A tryptophan on one strand marks the binding site of this peptidase inhibitor family I36 protein from Streptomycetaceae, with a loop rich in glycine and threonine nearby.

Target sequence: MALASALLGGAFVTPAAAADPNTCPSGKVCGWSGANRTGTRTVHSVTPGCYPITSARSVSNQTSYRIEFWHITTGCGAGTRLLTLQPHTYSDNTRSTATGIAVYAR

Starting antibody Fv: VH: QVQLVQSGAEVKKPGSSVKVSCKASGGTLDIFIVSWVRQAPGQGLEWMGGIILILDTTNYAQKFQGRVTITADESTSTAYMELSSLRSEDTAVYYCARSSYLFSSSSSSNYYGMQIWGQGTTVTVSS VL: QSALTQPASVSASPGQSITISCTGTSSDIGKKGSVSWYQQHPGKAPKLLIFDVSKRRSGVSHRFSGSKSGNTASLTISGLQAEDEADYYCSSTFRNVISVFGTGTKVTVL

In silico complex, binder last:
């Protein structure tokens, strides 16, 4: 993970993943076709469960849920888990193409 | 590769309870559905209930409502089924099984069946 | 709620084809629910063969096929082999992943 600075709430905070309200709307999950939140952005409204998403190379979780990002084959758990994002965090590189998410109630 | 390992056989008296465990080895349970299915001697498969860990929800067959409790511990990748007020007709092999699923905006079904089964736990209820 | 109805037994000679019916209602099989088929050899846990009506699990022989019409699902086993002698169960699964199994069919290879 690249060093990311928090842009809201005061001083720069490196290594911690920061909230991303400026590039992904509050309460939403976003994916971008390119790394570093570049290319086409897709915005998702989610509830707990396992869902397909538009292919993404960078992602943002601006929800209150813990979310796993997957490259899925026949559902969550089938394929490769790429990363887990805690609430209000993002990743500039999913390393592989994210095509599904698992959204946790707790 | 992934295995569901269940707790050992139990002999119980009528009126007591049994709690069977189901531990995932080489994988997890948290994004899956864990179902409990029993089979009395010489009888067919009977769905008892299931837990969807990521939704934090449980569902029970009406026949067992009030007597069965299904829980899970995400940190140990273990699901549990407890059946209370045991009777002789509860003598059976109890299986856990894991299923994947995918919620989709399309109209197609996204349930992939009970793909991985535990070895079964024999519960004998006798006086 | 009620178990899905299957024939109690079916028998045929090696090389023949058999079809096992699984009859429910418009509330389960007749709905857009998922239908699965399981094989169980004596003393063993069930093994998933078919899910979502007609999709074979990876590694399952193409001799097994599934279909559905109205309130009845069907499993066909072509080119019957001795190892196919087992019990077979259908299952219907709904929203909230509530499942019901069929009554089971014993297949005997003559």
């Amino acid at each position: 993970m690249a060093l990311a600075s928090a842009l809201l709430g005061g001083a720069f905070v490196t290594p911690a993943a920061a909230a991303d309200p400026n590039t992904c709307p509050s309460g939403k999950v976003c994916g971008w076709s390119g790394a570093n939140r570049t290319g086409t952005r897709t915005v998702h409204s989610v509830t707990p469960g396992c869902y397909p998403i538009t292919s993404a190379r960078s992602v943002s979780n601006q929800t209150s849920y813990r979310i796993e990002f997957w490259h899925i084959t026949t559902g969550c758990g089938a394929g490769t888990r790429l990363l887990t994002l805690q609430p209000h965090t993002y990743s500039d590189n999913t390393r592989s193409t994210a095509t599904g998410i698992a959204v946790y109630a707790r | 590769q992934v295995q569901l390992v269940q707790s050992g056989a139990e002999v119980k008296k009528p009126g007591s309870s049994v709690k069977v465990s189901c531990k995932a080895s080489g994988g997890t349970l948290d994004i899956f559905i864990v179902s409990w299915v029993r089979q009395a001697p010489g009888q067919g498969l009977e769905w008892m209930g299931g837990i969807i860990l990521i939704l934090d929800t449980t569902n029970y067959a009406q026949k067992f409502q009030g007597r069965v409790t299904i829980t899970a511990d995400e940190s140990t990748s273990t699901a549990y089924m407890e059946l209370s007020s045991l009777r002789s007709e509860d003598t059976a092999v109890y299986y856990c099984a894991r299923s994947s699923y995918l919620f989709s905006s399309s109209s197609s079904s996204n349930y992939y069946g009970m793909q991985i089964w535990g070895q079964g736990t024999t519960v004998t209820v006798s006086s | 709620q009620s178990a899905l109805t299957q024939p109690a037994s079916v028998s045929a000679s090696p090389g023949q084809s058999i079809t096992i019916s699984c009859t429910g209602t418009s509330s389960d099989i007749g709905k857009k629910g998922s239908v699965s088929w399981y094989q169980q050899h004596p003393g063993k846990a069930p093994k998933l063969l078919i899910f979502d009506v007609s999709k074979r699990r990876s590694g399952v022989s193409h001799r097994f096929s599934g279909s559905k019409s109205g309130n009845t699902a069907s499993l066909t086993i072509s080119g019957l082999q001795a190892e196919d002698e087992a019990d077979y169960y259908c299952s219907s699964t709904f929203r909230n992943v509530i499942s019901v199994f069929g009554t089971g069919t014993k297949v005997t290879v003559l």

Residues are numbered sequentially along each chain, not by an antibody convention. All structures were modelled, and every effect on binding was predicted from them rather than measured. Each step was made on the best design so far, called the reference, and compared with it.

## Step 1: S100G

Heavy-chain S100G was predicted to be harmless but no improvement, so the starting design remained the reference. The CDR-H3 serine had only grazed target T74 and C76, and glycine made no lasting contact. There was apparently little to lose.

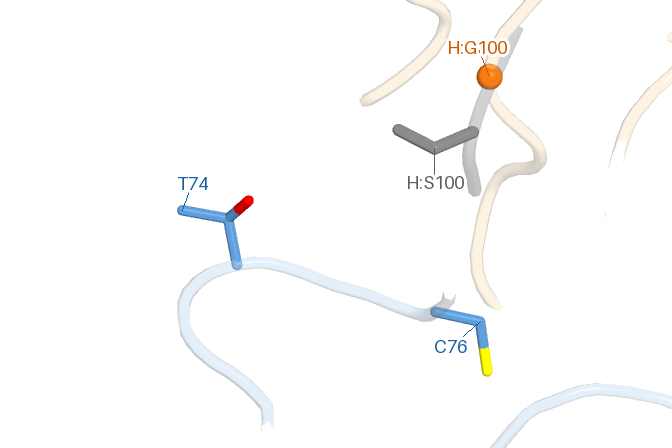
Heavy-chain S100G near target T74 and C76, with the old side chain in gray, the new in orange and target residues in blue. The close-ups each come from a single predicted structure, whose polar contacts are dashed; a bond that most other predictions lack is treated as absent in the text.

## Step 2: Y101R

Heavy-chain Y101R was expected to leave affinity about the same and was not kept. The tyrosine had rested on target C50, whereas arginine only brushed target C76. Neighboring CDR-H3 contacts with target T74 and G75 were lost, perhaps offset by new packing between heavy-chain D56 and target R106.

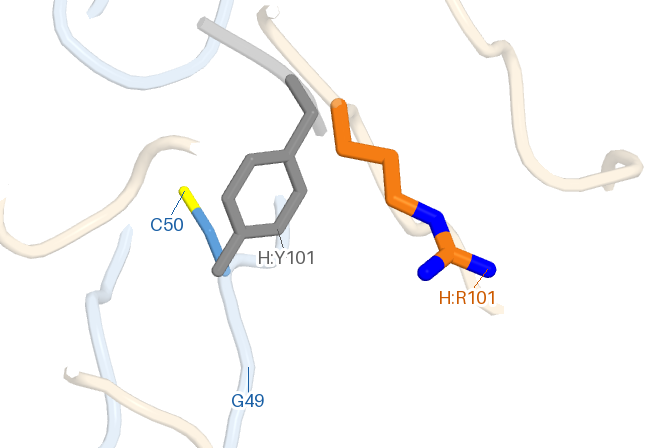
Heavy-chain Y101R with target G49 and C50.

## Step 3: I31F

The predicted effect of heavy-chain I31F was negative, and it was dropped. This CDR-H1 isoleucine had nestled against target W70, C76 and Y104. The mutant could not be placed reliably, so its contacts were unknown, though the rigid ring may have been too large for the space.

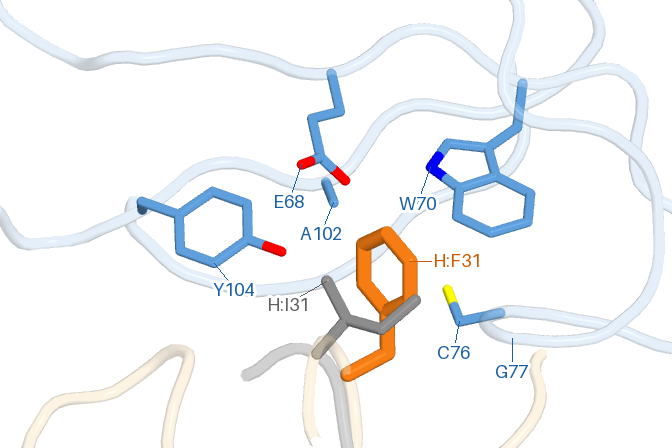
Heavy-chain I31F with target W70, C76 and Y104.

## Step 4: I54G + L102W

Heavy-chain I54G + L102W was predicted to weaken binding, leaving the reference unchanged. In CDR-H2, I54 had covered target G49, A102, V103 and Y104 and formed a backbone hydrogen bond with A105. Heavy-chain L102 had lain against target C50, Y51, P52, I72 and G75. No dependable arrangement emerged for the mutant. Stripping one hydrophobic side chain or enlarging the other could each have been responsible.

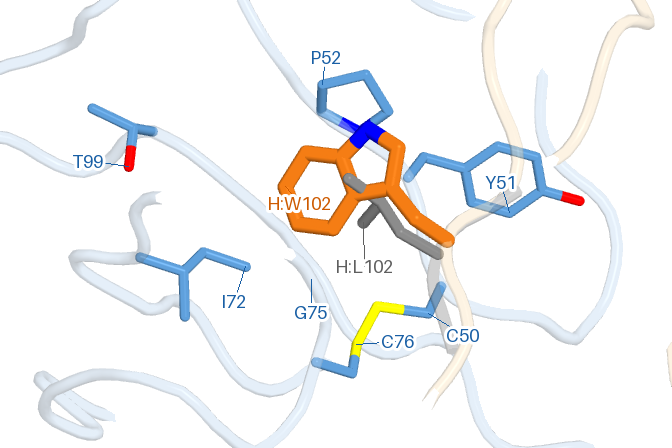
Heavy-chain L102W with target C50, Y51, P52 and I72.

## Step 5: I31P

Heavy-chain I31P was expected to enhance affinity, and this design became the reference. Proline kept the contacts with target W70 and C76 and exchanged Y104 for A102. Heavy-chain T28 and the backbone of heavy-chain D30 gained hydrogen bonds to target R81, and the D30 side chain formed a salt bridge with target R66. Proline restricts the backbone and may have shaped CDR-H1 for these polar contacts. The gain came even though heavy-chain L102 lost its packing against target C50, Y51 and P52.

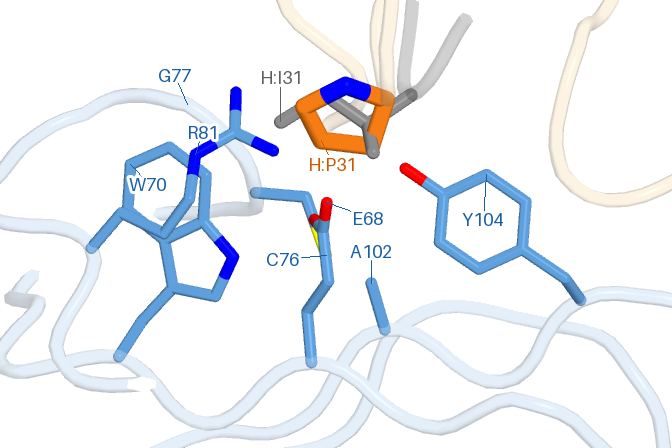
Heavy-chain I31P with target W70, C76, R81 and A102.

## Step 6: S104V

Heavy-chain S104V was predicted to be harmful and was discarded. Serine had lightly touched target C50, while valine found no stable partner. Although heavy-chain L102 regained target C50 and Y51, heavy-chain F103 lost target C50 and P52, and heavy-chain D30 lost its salt bridge. The branched side chain may have acted indirectly by rearranging CDR-H3.

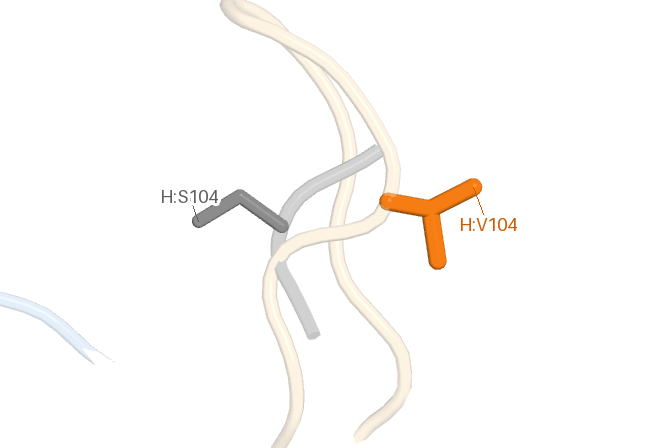
Heavy-chain S104V, with the old binder laid onto the new pose and no target residue near enough to draw.

## Step 7: P31V + L55D

The design with heavy-chain P31V + L55D was expected to be a weaker binder and was set aside. Valine contacted target C76 and Y104 but not W70 or A102, and the CDR-H1 bonds to target R66 and R81 disappeared. Aspartate still met target P48, as leucine had, but a charge is a poor match for that nonpolar ring. Either mutation could have caused the decline.

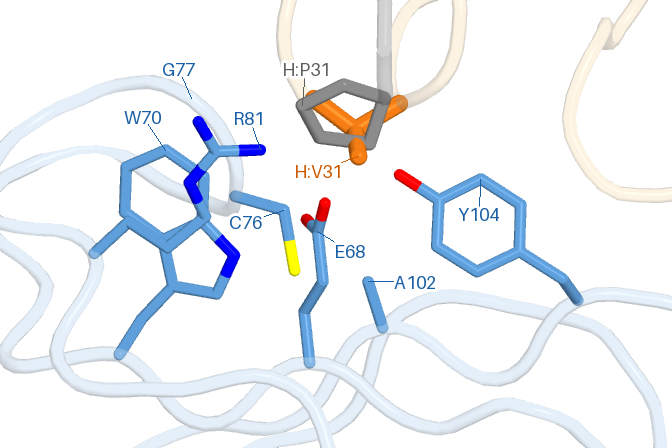
Heavy-chain P31V with target W70, C76 and Y104.

## Step 8: T28E + Y101M

For heavy-chain T28E + Y101M, the predicted effect was neutral, and the reference stood. Glutamate turned the hydrogen bond with target R81 into a salt bridge but sat near the like charge of target E68, so attraction and repulsion may have cancelled. Methionine gave up the tyrosine's contact with target C50 while preserving the backbone hydrogen bond to target C76.

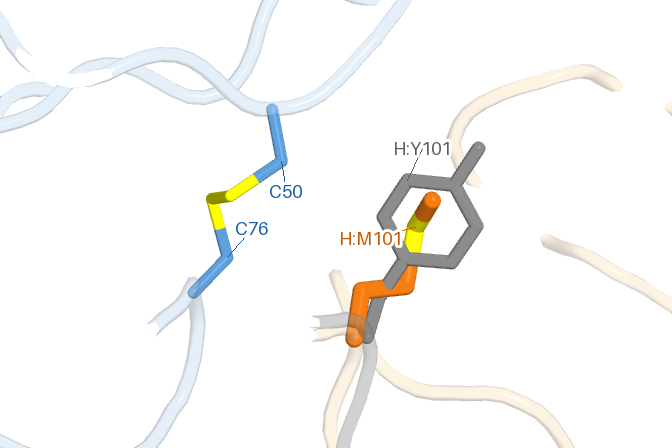
Heavy-chain Y101M with target C50 and C76.

## Step 9: T28N + P31W

Heavy-chain T28N + P31W was expected to reduce affinity sharply and was rejected. Threonine had bonded to target R81, and proline had fitted against target W70, C76 and A102. The mutant's placement was too uncertain to assign contacts. Crowding by tryptophan would agree with the I31F result, although its share was not isolated.

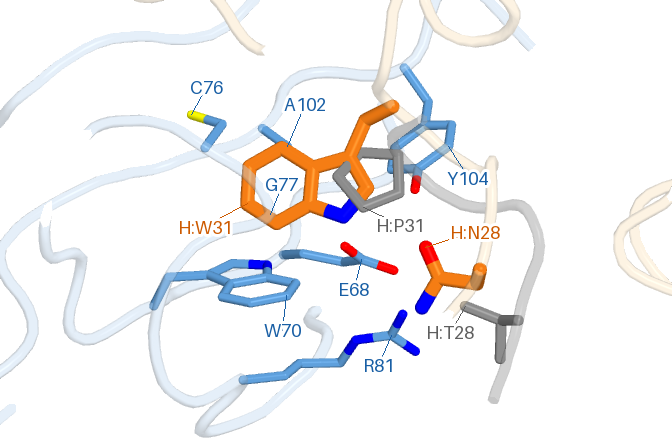
Heavy-chain T28N + P31W with target W70, C76 and R81.

## Step 10: D56Y

Heavy-chain D56Y was predicted to weaken binding and was not carried forward. Both residues lay against target R106, but only aspartate formed a salt bridge. This suggested that charge mattered more than bulk at this CDR-H2 position.

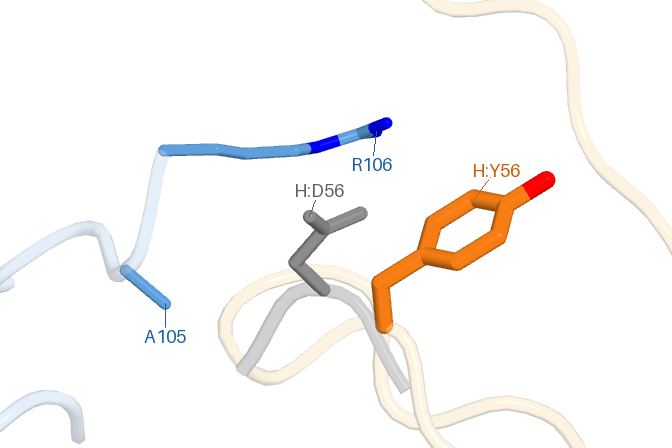
Heavy-chain D56Y with target A105 and R106.

## Step 11: S100V + Y112I

The predicted effect of heavy-chain S100V + Y112I was positive, and both mutations entered the reference. Where serine had skimmed target C76 and G77, valine settled against target G75 and A78. Isoleucine made a glancing contact with target T74, where the tyrosine by then had no steady partner. Heavy-chain I54 also reached target C76. Better nonpolar coverage of the target loop was a plausible cause, but neither mutation was tested alone.

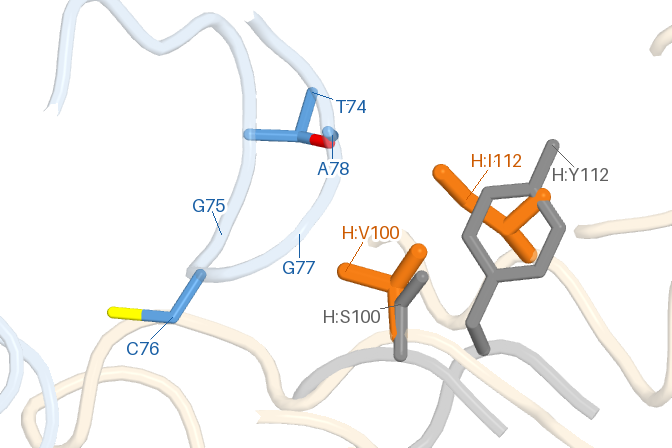
Heavy-chain S100V + Y112I with the target loop from T74 to A78.

## Step 12: L55R

Heavy-chain L55R was expected to reduce affinity, so leucine stayed. It had sat against target P48, whereas arginine made only faint contact with target P48 and A105. As with the earlier aspartate, a charged side chain seemed ill suited to this nonpolar spot.

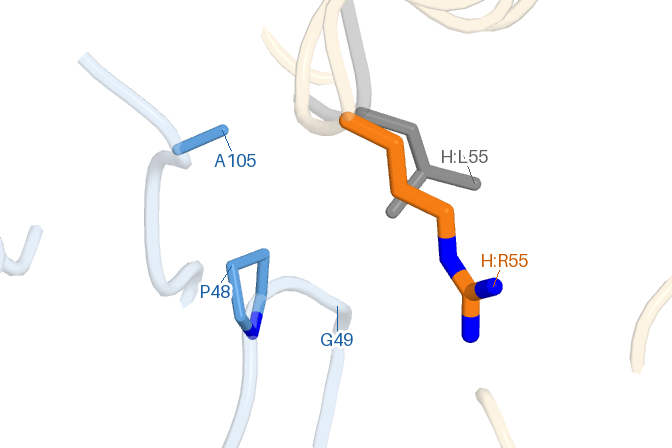
Heavy-chain L55R with target P48, G49 and A105.

## Step 13: V100I

With heavy-chain V100I, the design was expected to be a stronger binder and became the reference. Isoleucine met target G75 and A78 just as valine had, while heavy-chain L102 lost contact with target T74. These contacts did not explain the gain, though the extra carbon may have filled the space more snugly.

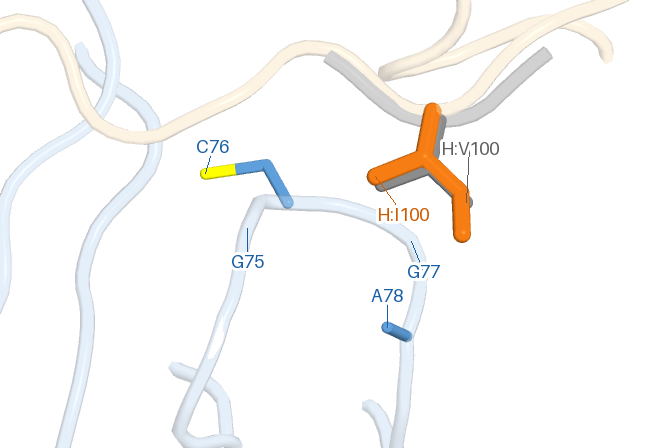
Heavy-chain V100I with target G75, C76, G77 and A78.

## Step 14: F32I + D56S

Heavy-chain F32I + D56S was predicted to be very harmful, and neither mutation was kept. Isoleucine lost the ring's contact with target G77, and serine stayed beside target R106 without a salt bridge. Heavy-chain D30 also lost its bonds to target R66 and R81. A new hydrogen bond from heavy-chain R98 to the target G77 backbone apparently could not make up for losses in both CDR-H1 and CDR-H2.

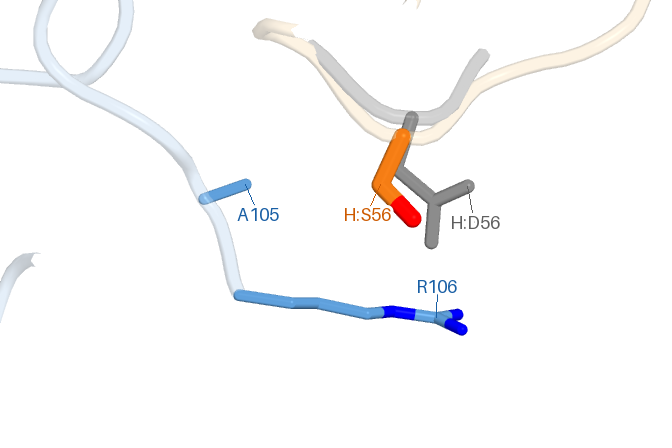
Heavy-chain D56S with target A105 and R106.

## The final design

The best design came from step 13 and carried heavy-chain I31P + S100I + Y112I, with no light-chain mutations. It was expected to be a far stronger binder than the start, and its interface was modelled with moderate confidence.

Final sequence: VH: QVQLVQSGAEVKKPGSSVKVSCKASGGTLDPFIVSWVRQAPGQGLEWMGGIILILDTTNYAQKFQGRVTITADESTSTAYMELSSLRSEDTAVYYCARSIYLFSSSSSSNYIGMQIWGQGTTVTVSS VL: QSALTQPASVSASPGQSITISCTGTSSDIGKKGSVSWYQQHPGKAPKLLIFDVSKRRSGVSHRFSGSKSGNTASLTISGLQAEDEADYYCSSTFRNVISVFGTGTKVTVL

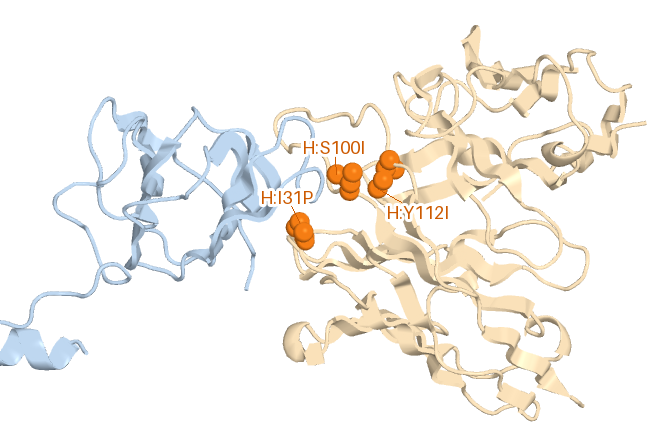
The final complex, with the target in pale blue, the binder in pale orange and side chains that differ from the start as orange spheres.

## What this target wanted

The predictions favored a heavy-chain interface with closely fitted nonpolar residues. These included a compact proline at heavy-chain 31 against target W70 and C76, and an aliphatic residue at heavy-chain 100, preferably isoleucine, against target G75 and A78. Heavy-chain I54 and L55 covered the target surface around P48, G49 and Y104. Heavy-chain F103, never mutated, spanned target C50 to P52 and I72 to G75, while heavy-chain F32 lay on target G77.

The favored polar contacts paired acids with the target's arginines: heavy-chain D56 with target R106, and heavy-chain D30 and framework E74 with target R66. Heavy-chain T28 and S104 added hydrogen bonds to target R81 and C50, respectively. Heavy-chain 101 tolerated quite different side chains.

On the heavy chain, the predictions argued against aromatic bulk at 31, a charge at 55, loss of the acid at 56 and valine at 104. Heavy-chain F32I, I54G and L102W also deserved caution, though each was seen only as part of a pair.